Nanobody variants against the minor tail protein

The target was the minor tail protein, and the sequence used may be a single domain of it.

Target sequence: MASIDYVAKHIKDPDAVLDYPLGWKDWLVPGDTIVNATATLAGGTAAIDQVEHTNDVVTVWLSGGVVGQKCEITVHIVTDQGREDDRTILVTVKQR

Starting nanobody, numbered sequentially along the chain: DVQLVESGGGLVQPGGSLRLSCAASGDILRIKAMGWYRQAPGKQRELVATIIRSGITNYADSVKGRFTISRDNAKNTVYLQMNSLRPEDTAVYYCNANVQIAPGTVQQYWGQGTLVTVSS

Folding the sequences together gives this model.
């Protein structure tokens, strides 16, 4: 069975509105940059409020969720040179 | 689908002002956030300002205090008021929308861009 490779794991309080970065610096070829991003959340009731990016980092803003939930956020990027990739983070909702 | 049309770009002297507009059409009830990015020739695209559905705004440090993003919900239009313009602000400005295309999925949509040139 294939395992899920998370590029990062995070904790979120249900009342927080927080940003979570996913980086591609080591994957991008020189001179290439991110030009589009799509984010998909699976698991739980948290919501994606916004997706923004720099040349090599996508930031996903999350709100909501219920303590105990685990949310997988998968970001699909398209680059200026036409390359595409997916990276996934895990966000666990815990009281803080 | 969402369509975004920018307007308001042009040539302006340093210290001047411009107001950019971005009109959204199509499936606008699914828009969660709108904003502006810019790209100068030979440079990387950078985030300038965003406004989310609740009205919260965010700005790049390079434009704080000079640029203001606002929204007119009746016209489905987002504005960028750019004051105290500098030659470094010269760029193509792109409108961006974050649209919920499915439960749990948010996709970015882009306009065609409007050129702002700040030059004496």
């Amino acid at each position: 069975m294939a395992s899920i490779d998370y590029v990062a794991k995070h904790i979120k309080d249900p009342d927080a509105v927080l940003d979570y970065p996913l980086g591609w610096k080591d994957w991008l070829v020189p001179g290439d940059t991110i030009v589009n991003a799509t984010a998909t959340l699976a698991g739980g009731t948290a919501a994606i409020d916004q997706v923004e990016h720099t040349n090599d980092v996508v930031t996903v803003w999350l709100s909501g969720g219920v303590v105990g939930q685990k949310c997988e956020i998968t970001v699909h990027i398209v680059t200026d040179q036409g390359r595409e990739d997916d990276r996934t983070i895990l966000v666990t909702v815990k009281q803080r | 689908d969402v369509q975004l049309v920018e307007s308001g770009g042009g040539l302006v002297q340093p210290g001047g002002s411009l107001r950019l507009s971005c009109a959204a059409s199509g499936d606008i009830l699914r828009i969660k956030a709108m904003g502006w990015y810019r790209q100068a020739p030979g440079k990387q695209r950078e985030l300038v300002a965003t406004i989310i559905r609740s009205g919260i705004t965010n700005y790049a440090d390079s434009v704080k205090g000079r640029f203001t993003i606002s929204r007119d919900n009746a016209k489905n239009t987002v504005y960028l008021q750019m004051n105290s313009l500098r030659p470094e602000d010269t760029a193509v400005y792109y409108c961006n929308a974050n649209v919920q295309i499915a439960p749990g999925t948010v996709q970015q949509y882009w306009g065609q861009g409007t050129l702002v040139t700040v030059s004496s």

All structures and outcomes below are computed predictions, and none was tested experimentally.

Variant 1. Three binder edits were made together: Ala33 to Ser in CDR1, and Asn98 to Gly and Gln107 to Glu in CDR3. Ala33 and Asn98 had rested against target Gln50, Asn98 had also touched target Val51 and hydrogen-bonded to its backbone, and Gln107 had lain against target Thr38. For this set, the predicted binding verdict was unfavorable. The complex could not be modelled reliably, so no new contacts could be read and no single edit blamed. The starting design remained the parent sequence, the running best on which each variant was built.

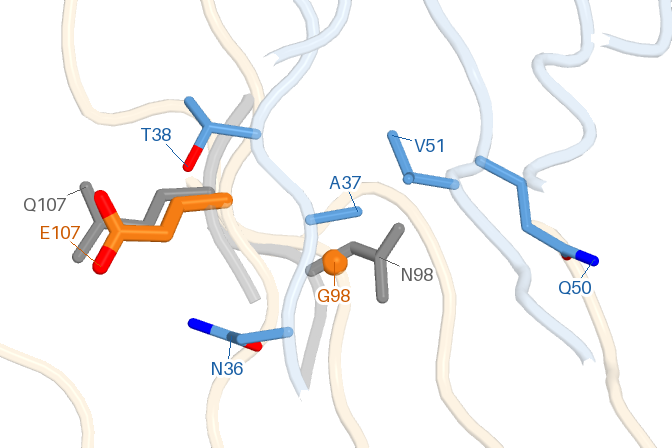
Binder Gln107 to Glu and Asn98 to Gly near target Asn36, Thr38, Gln50 and Val51, with old side chains in gray, new ones in orange and target residues in blue. These views use one predicted model apiece and draw its polar contacts as dashes; the text counts only contacts that most of the models share.

Variant 2. Binder Gln107, which had leaned on target Thr38, was changed to Asp. This edit was expected to raise affinity for the target. Asp107 kept the Thr38 contact and added hydrogen bonds to both Thr38 and target Asn36, although binder Gln108 lost its backbone pairing with target Ala37. A short carboxylate probably suited these two hydrogen-bond donors, which sit side by side on one face of a strand. Asp107 was carried into the parent sequence.

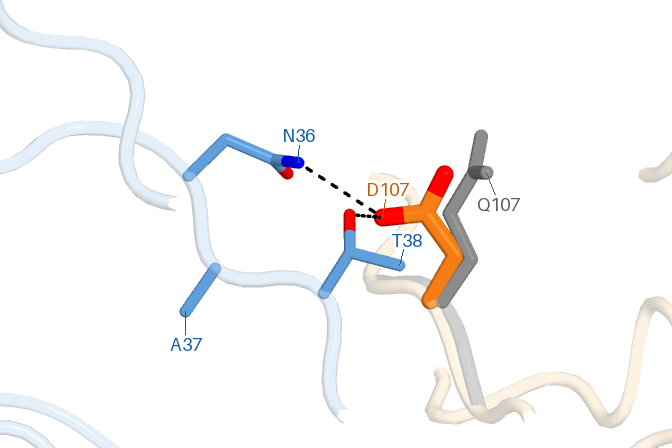
Binder Gln107 to Asp beside target Asn36, Ala37 and Thr38.

Variant 3. Binder Asn98, in contact with target Gln50 and Val51 and bonded to the Val51 backbone, was changed to Thr. The edit was predicted to leave binding about as it was. Thr98 kept the Gln50 contact and the backbone bond, while binder Gln108 took up packing against Val51. In the framework, binder Gln44 gained a bond to target Asn55, and Tyr37, Arg45 and Trp110 lost contacts. One small polar side chain apparently stood in for another, and the parent sequence was unchanged.

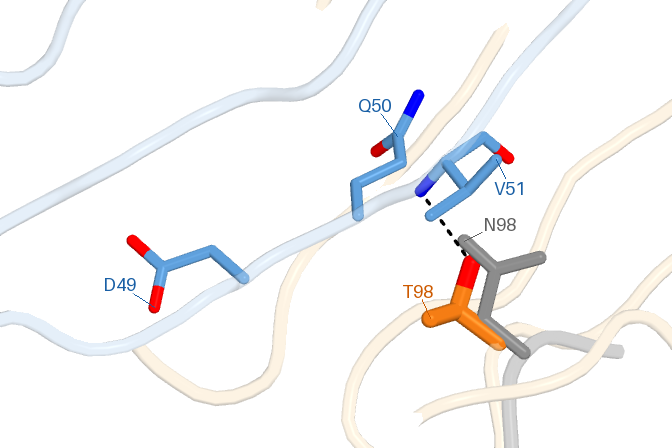
Binder Asn98 to Thr beside target Asp49, Gln50 and Val51.

Variant 4. The binder edits were Lys32 to Arg in CDR1, Asp107 to His and Gln108 to Pro. Lys32 had hydrogen-bonded to the backbone of target Ile48, Asp107 to target Asn36 and Thr38, and Gln108 to target His53 and the backbones of Ala37 and Val51. Taken together, the modelled binding verdict was strongly unfavorable. No dependable binding mode emerged, and the edits were dropped. Proline lacks both glutamine's side-chain amide and a backbone NH, and histidine removed the carboxylate at 107, but their effects could not be separated from that of Arg32.

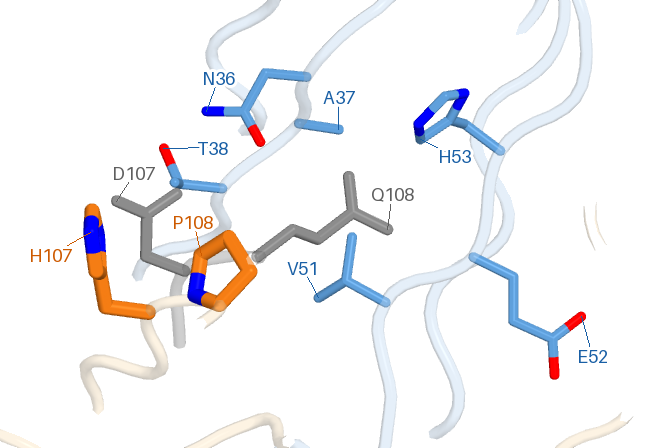
Binder Gln108 to Pro and Asp107 to His near target Asn36, Ala37, Thr38, Val51 and His53.

Variant 5. Binder Thr50 in CDR2, which had sat against target Gln50, was changed to Gln. The edit was expected to lower affinity sharply. The nanobody could no longer be placed on the target with any certainty. Several binder residues already surrounded target Gln50, so a longer side chain may have had no room. Thr50 was retained.

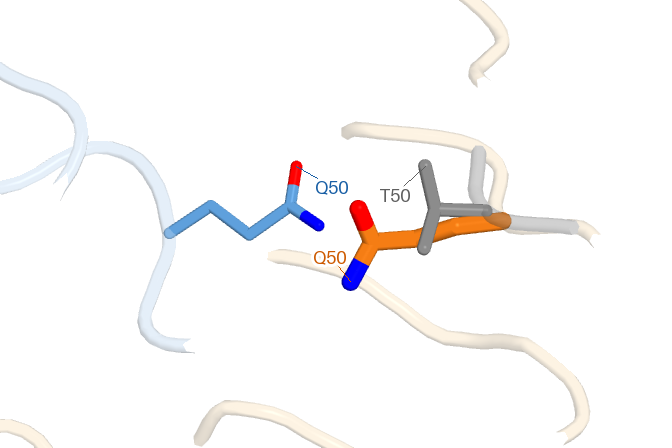
Binder Thr50 to Gln beside target Gln50, with the variant overlaid on the parent's pose.

Variant 6. Binder Asp107, hydrogen-bonded to target Asn36 and Thr38, was changed to Leu. The computed effect was to weaken binding greatly. The variant yielded no trustworthy complex and was set aside. Leucine has roughly the shape of aspartate, but its side chain cannot hydrogen-bond, which suggested that this patch needed a polar partner.

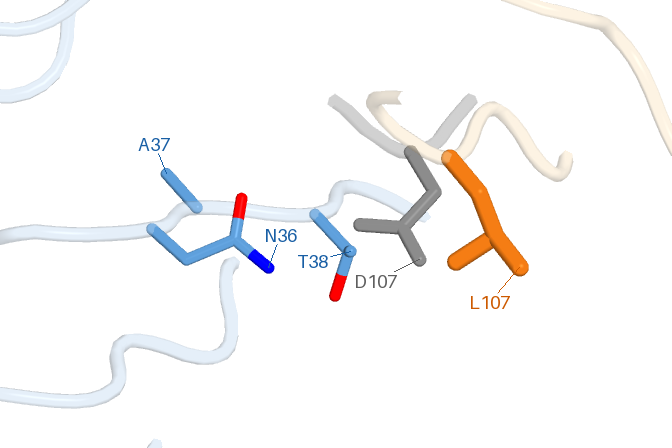
Binder Asp107 to Leu beside target Asn36, Ala37 and Thr38.

Variant 7. Binder Asp107, with the same bonds to target Asn36 and Thr38, was next changed to Glu. Here the predicted binding verdict was unfavorable. Glu107 only grazed target Asn36, Ala37 and Thr38, and binder Gln108 lost its packing against Ala37. The charge was the same, so the extra methylene probably carried the carboxylate out of position for the two bonds. Asp107 stayed.

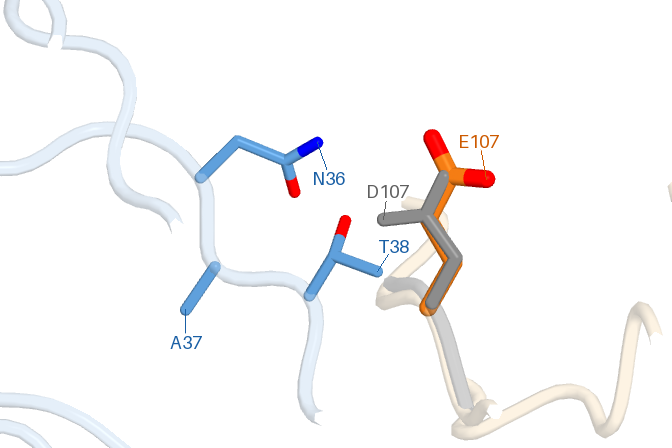
Binder Asp107 to Glu beside target Asn36, Ala37 and Thr38.

Variant 8. Binder Asn98, which had touched target Gln50 and Val51 and bonded to the Val51 backbone, was changed to Gly on its own. The edit was expected to leave affinity essentially intact. Gly98 made only faint contact with Gln50. Binder Thr50 and Gln44 gained hydrogen bonds to target Glu52 and Asn55 respectively, while binder Tyr37, Arg45 and Trp110 lost contacts, as in variant 3. With both Thr and Gly tolerated, the Asn98 side chain looked dispensable, and Gly98 alone was unlikely to explain variant 1. The parent sequence did not change.

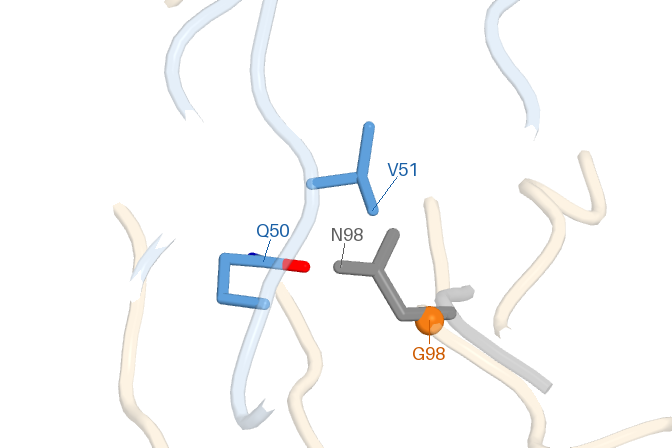
Binder Asn98 to Gly beside target Gln50 and Val51.

Variant 9. Binder Ile52 in CDR2, which had just brushed target Gln50 in the parent sequence, was changed to Phe. This was predicted to weaken binding severely. No credible arrangement of the two proteins was found, and Ile52 was kept. Losing so light a contact hardly explained the result. More likely, the rigid ring did not fit beside Gln50 or disturbed the binder's own loop.

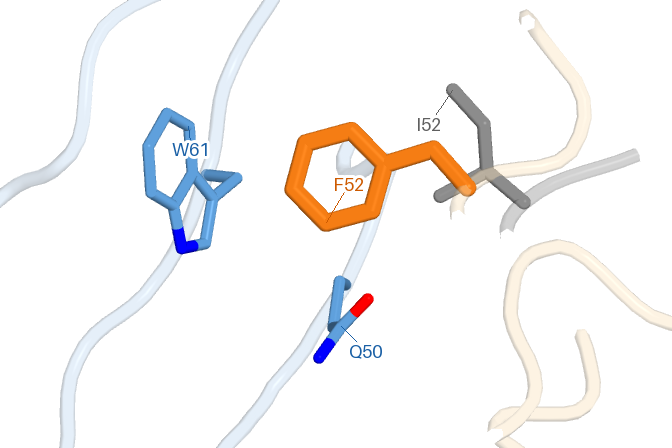
Binder Ile52 to Phe near target Gln50 and Trp61.

Variant 10. Three CDR3 edits were combined: Asn98 to Asp, Val106 to Gly and Asp107 to Thr. Val106 had paired its backbone with target Ala39 and nestled against target Ile48 and Val51. Asn98 had contacted target Gln50 and Val51, and Asp107 had bonded to target Asn36 and Thr38. The computed binding verdict on the trio was strongly unfavorable. The modelled complex was too uncertain to interpret, and the variant was discarded. Removing a hydrophobic anchor, losing the carboxylate at 107 and adding a charge at 98 were all plausible causes.

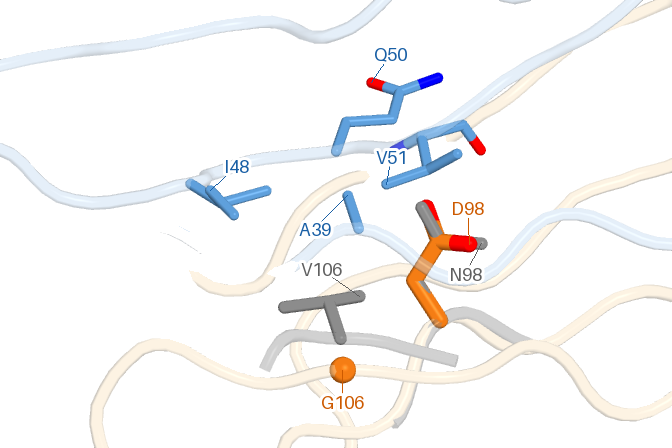
Binder Val106 to Gly and Asn98 to Asp near target Ala39, Ile48, Gln50 and Val51, overlaid on the parent's pose.

Variant 11. Binder Gln108 was changed to His. The glutamine had bridged two target strands, hydrogen-bonding to the Ala37 backbone on one and to the Val51 backbone and His53 on the other. The edit was expected to cut affinity steeply. It left no reliable pose to inspect. A flexible amide can donate and accept hydrogen bonds in several directions, and a rigid imidazole probably could not reach the same partners. Gln108 was retained.

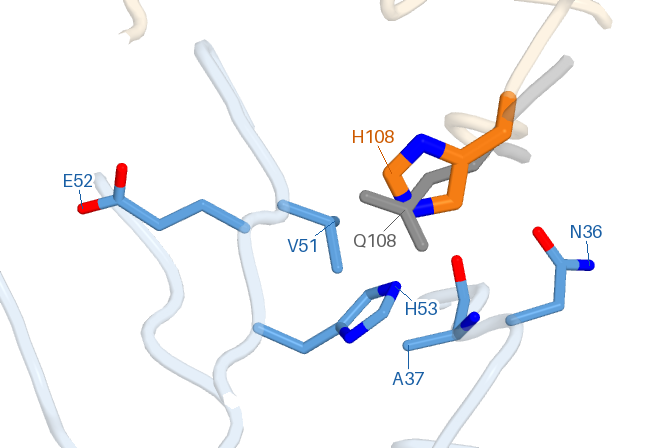
Binder Gln108 to His near target Asn36, Ala37, Val51, Glu52 and His53.

Variant 12. The binder edits were Lys32 to Glu, Ile52 to Glu and, in CDR3, Gly104 to Tyr. Lys32 had bonded to the backbone of target Ile48, Ile52 had lightly touched target Gln50, and Gly104 had formed a backbone hydrogen bond with target Leu41. Their joint effect was predicted to be much weaker binding. The nanobody's position became uncertain, and none of the edits was kept. Two new carboxylates might have been repelled by target Asp49 and Glu52, or the tyrosine might have strained the loop, but the variant could not distinguish these causes.

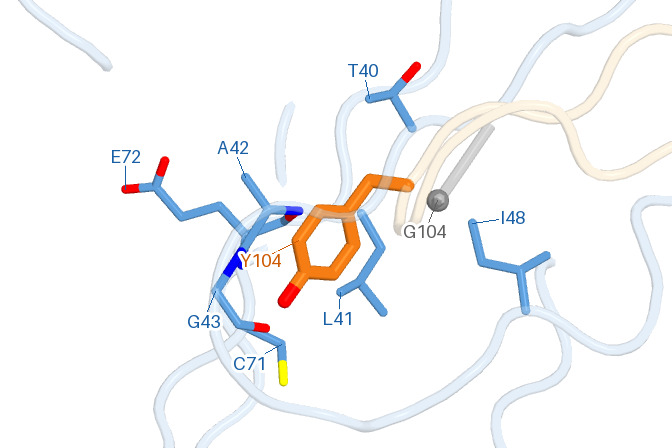
Binder Gly104 to Tyr near target Thr40, Leu41 and Ile48, overlaid on the parent's pose.

Variant 13. Binder Gly104, whose contact had been the backbone bond to target Leu41, was changed to Pro. The modelled binding verdict was unfavorable. Pro104 kept that bond and even added packing against Leu41, so the contacts did not account for the loss. The loop may have needed backbone angles that glycine adopts easily and proline cannot. Gly104 stayed.

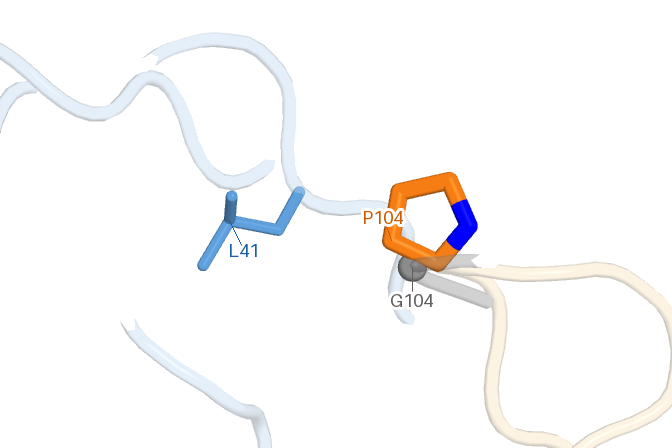
Binder Gly104 to Pro beside target Leu41.

Variant 14. Binder Val106, paired through its backbone with target Ala39 and tucked against target Ile48 and Val51, was changed to Phe. This edit was expected to lower affinity by a wide margin. No convincing complex was obtained, and the valine was kept. Both side chains are hydrophobic, so size was the likely problem: a ring too large for that space could have pushed the paired backbones apart.

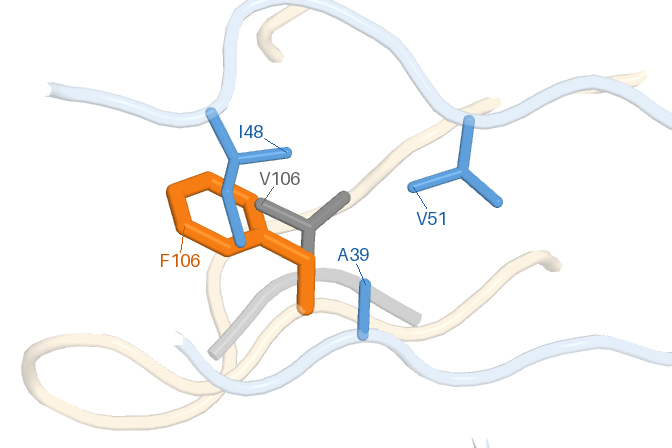
Binder Val106 to Phe near target Ala39, Ile48 and Val51, overlaid on the parent's pose.

Variant 15. Binder Ser54 in CDR2, which had made no consistent contact with the target, was changed to Lys. The edit was predicted to strengthen binding. Lys54 made no consistent contact either, so direct interactions did not explain the gain. Longer-range attraction to the acidic target was one possibility. Lys54 joined Asp107 in the parent sequence.

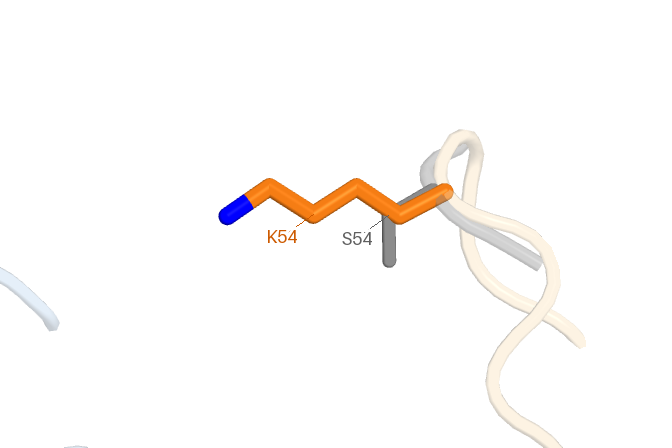
Binder Ser54 to Lys, with no target residue near enough to be drawn.

Variant 16. Binder Asn58, another CDR2 residue without a lasting target contact, was changed to Met. For this edit, the computed binding verdict was neutral. Met58 reached target Trp61 and lay against it. Methionine is a natural partner for an aromatic ring, but this contact apparently added too little to matter alone. The parent sequence kept Asn58.

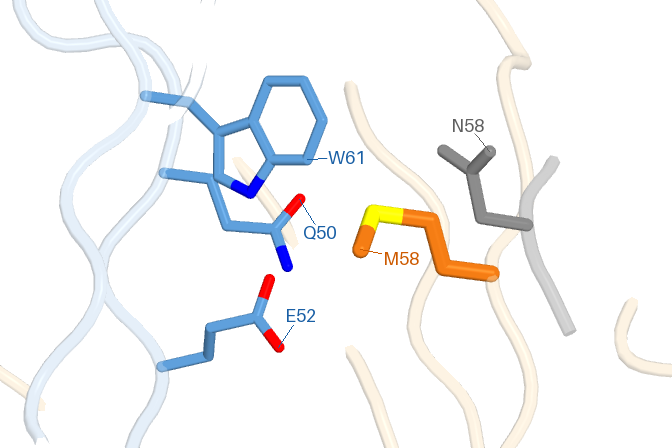
Binder Asn58 to Met near target Gln50, Glu52 and Trp61.

Variant 17. Binder Gly104, backbone-bonded to target Leu41, was changed to Leu. The edit was expected to reduce affinity for the target. Like proline, Leu104 preserved the bond and added contact with Leu41, so again the contacts offered no explanation. Two quite different side chains faring worse suggested that the loop relied on glycine's conformational freedom. Gly104 was retained.

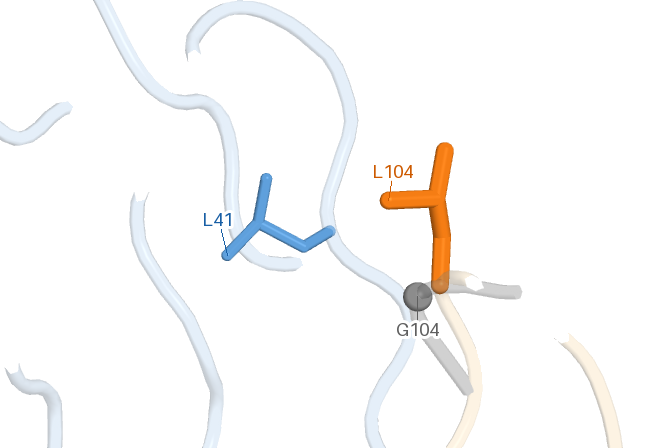
Binder Gly104 to Leu beside target Leu41.

Variant 18. The binder edits were Ile52 to Thr, Asn58 to Met and Asn98 to Thr. Ile52 had skimmed target Gln50, Asn58 had had no stable partner, and Asn98 had contacted target Gln50 and Val51. The combination was predicted to strengthen binding. Thr52 still only skimmed Gln50, Met58 lay against target Trp61, and Thr98 kept the Gln50 contact and the bond to the Val51 backbone. Elsewhere, binder Lys54 now formed a salt bridge with target Asp49 and a hydrogen bond with target Ser63, and binder Val106 gained packing against target Ala39. CDR2 may have settled so that the lysine could engage. Met58 and Thr98 had each been neutral alone, but Thr52 was never tried by itself, so the credit belonged to the set. All three were carried forward.

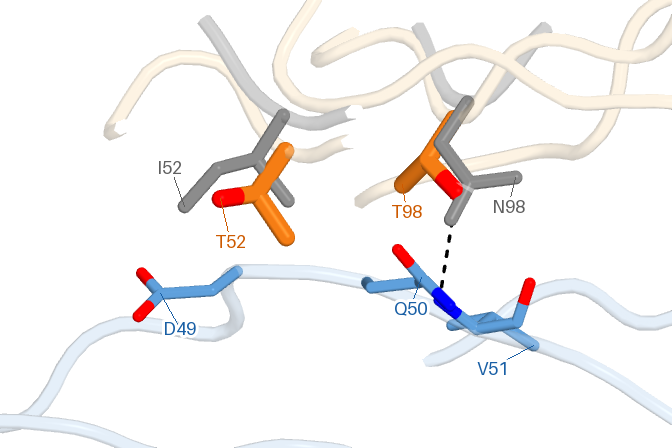
Binder Asn98 to Thr and Ile52 to Thr near target Asp49, Gln50 and Val51.

Variant 18 was the best design overall. It differed from the start at Thr52, Lys54, Met58, Thr98 and Asp107, had a confidently modelled interface, and was predicted to bind far better.

Final sequence: DVQLVESGGGLVQPGGSLRLSCAASGDILRIKAMGWYRQAPGKQRELVATITRKGITMYADSVKGRFTISRDNAKNTVYLQMNSLRPEDTAVYYCNATVQIAPGTVDQYWGQGTLVTVSS

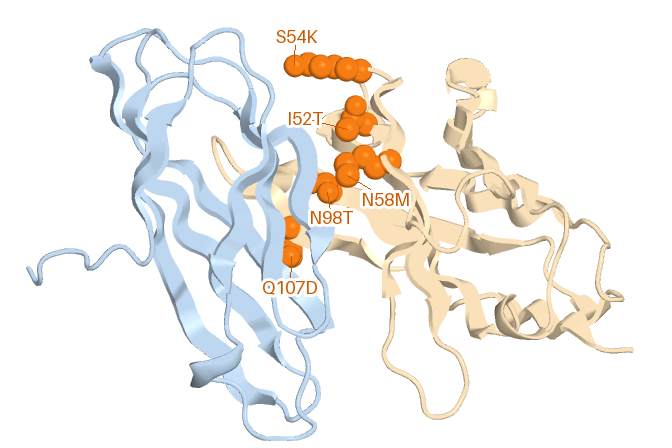
The whole final complex, with the target in pale blue, the binder in pale orange and side chains that differ from the start as orange spheres.

The predictions favored a CDR3 running alongside the target strand from Asn36 to Leu41, held by backbone bonds from binder Gly104, Val106 and Gln108. They favored glycine at 104, a compact hydrophobic valine at 106 against target Ile48 and Val51, a short carboxylate at 107 for target Asn36 and Thr38, and glutamine at 108 reaching toward target His53.

Around target Gln50, the predictions favored small residues at binder positions 33, 50, 52 and 98, with 98 tolerating Asn, Thr or Gly. Lysine at binder 54 was favored and ultimately paired with target Asp49, while Met58 against target Trp61 helped, if at all, only in combination. Binder Lys32, bonded to the target Ile48 backbone, was never edited alone. Binder Thr105 against target Thr40, and framework Tyr37, Gln44, Leu47 and Trp110 against target Asn36, Glu52, His53 and Asn55, also carried the modelled interface but were never varied.

The predictions argued against larger side chains at binder 50, 52 and 106, Leu or Glu at 107, His at 108, and Pro or Leu at 104, even where these added a contact. Overall, they favored compact side chains that preserved the backbone pairing and placed polar groups within easy reach of their target partners.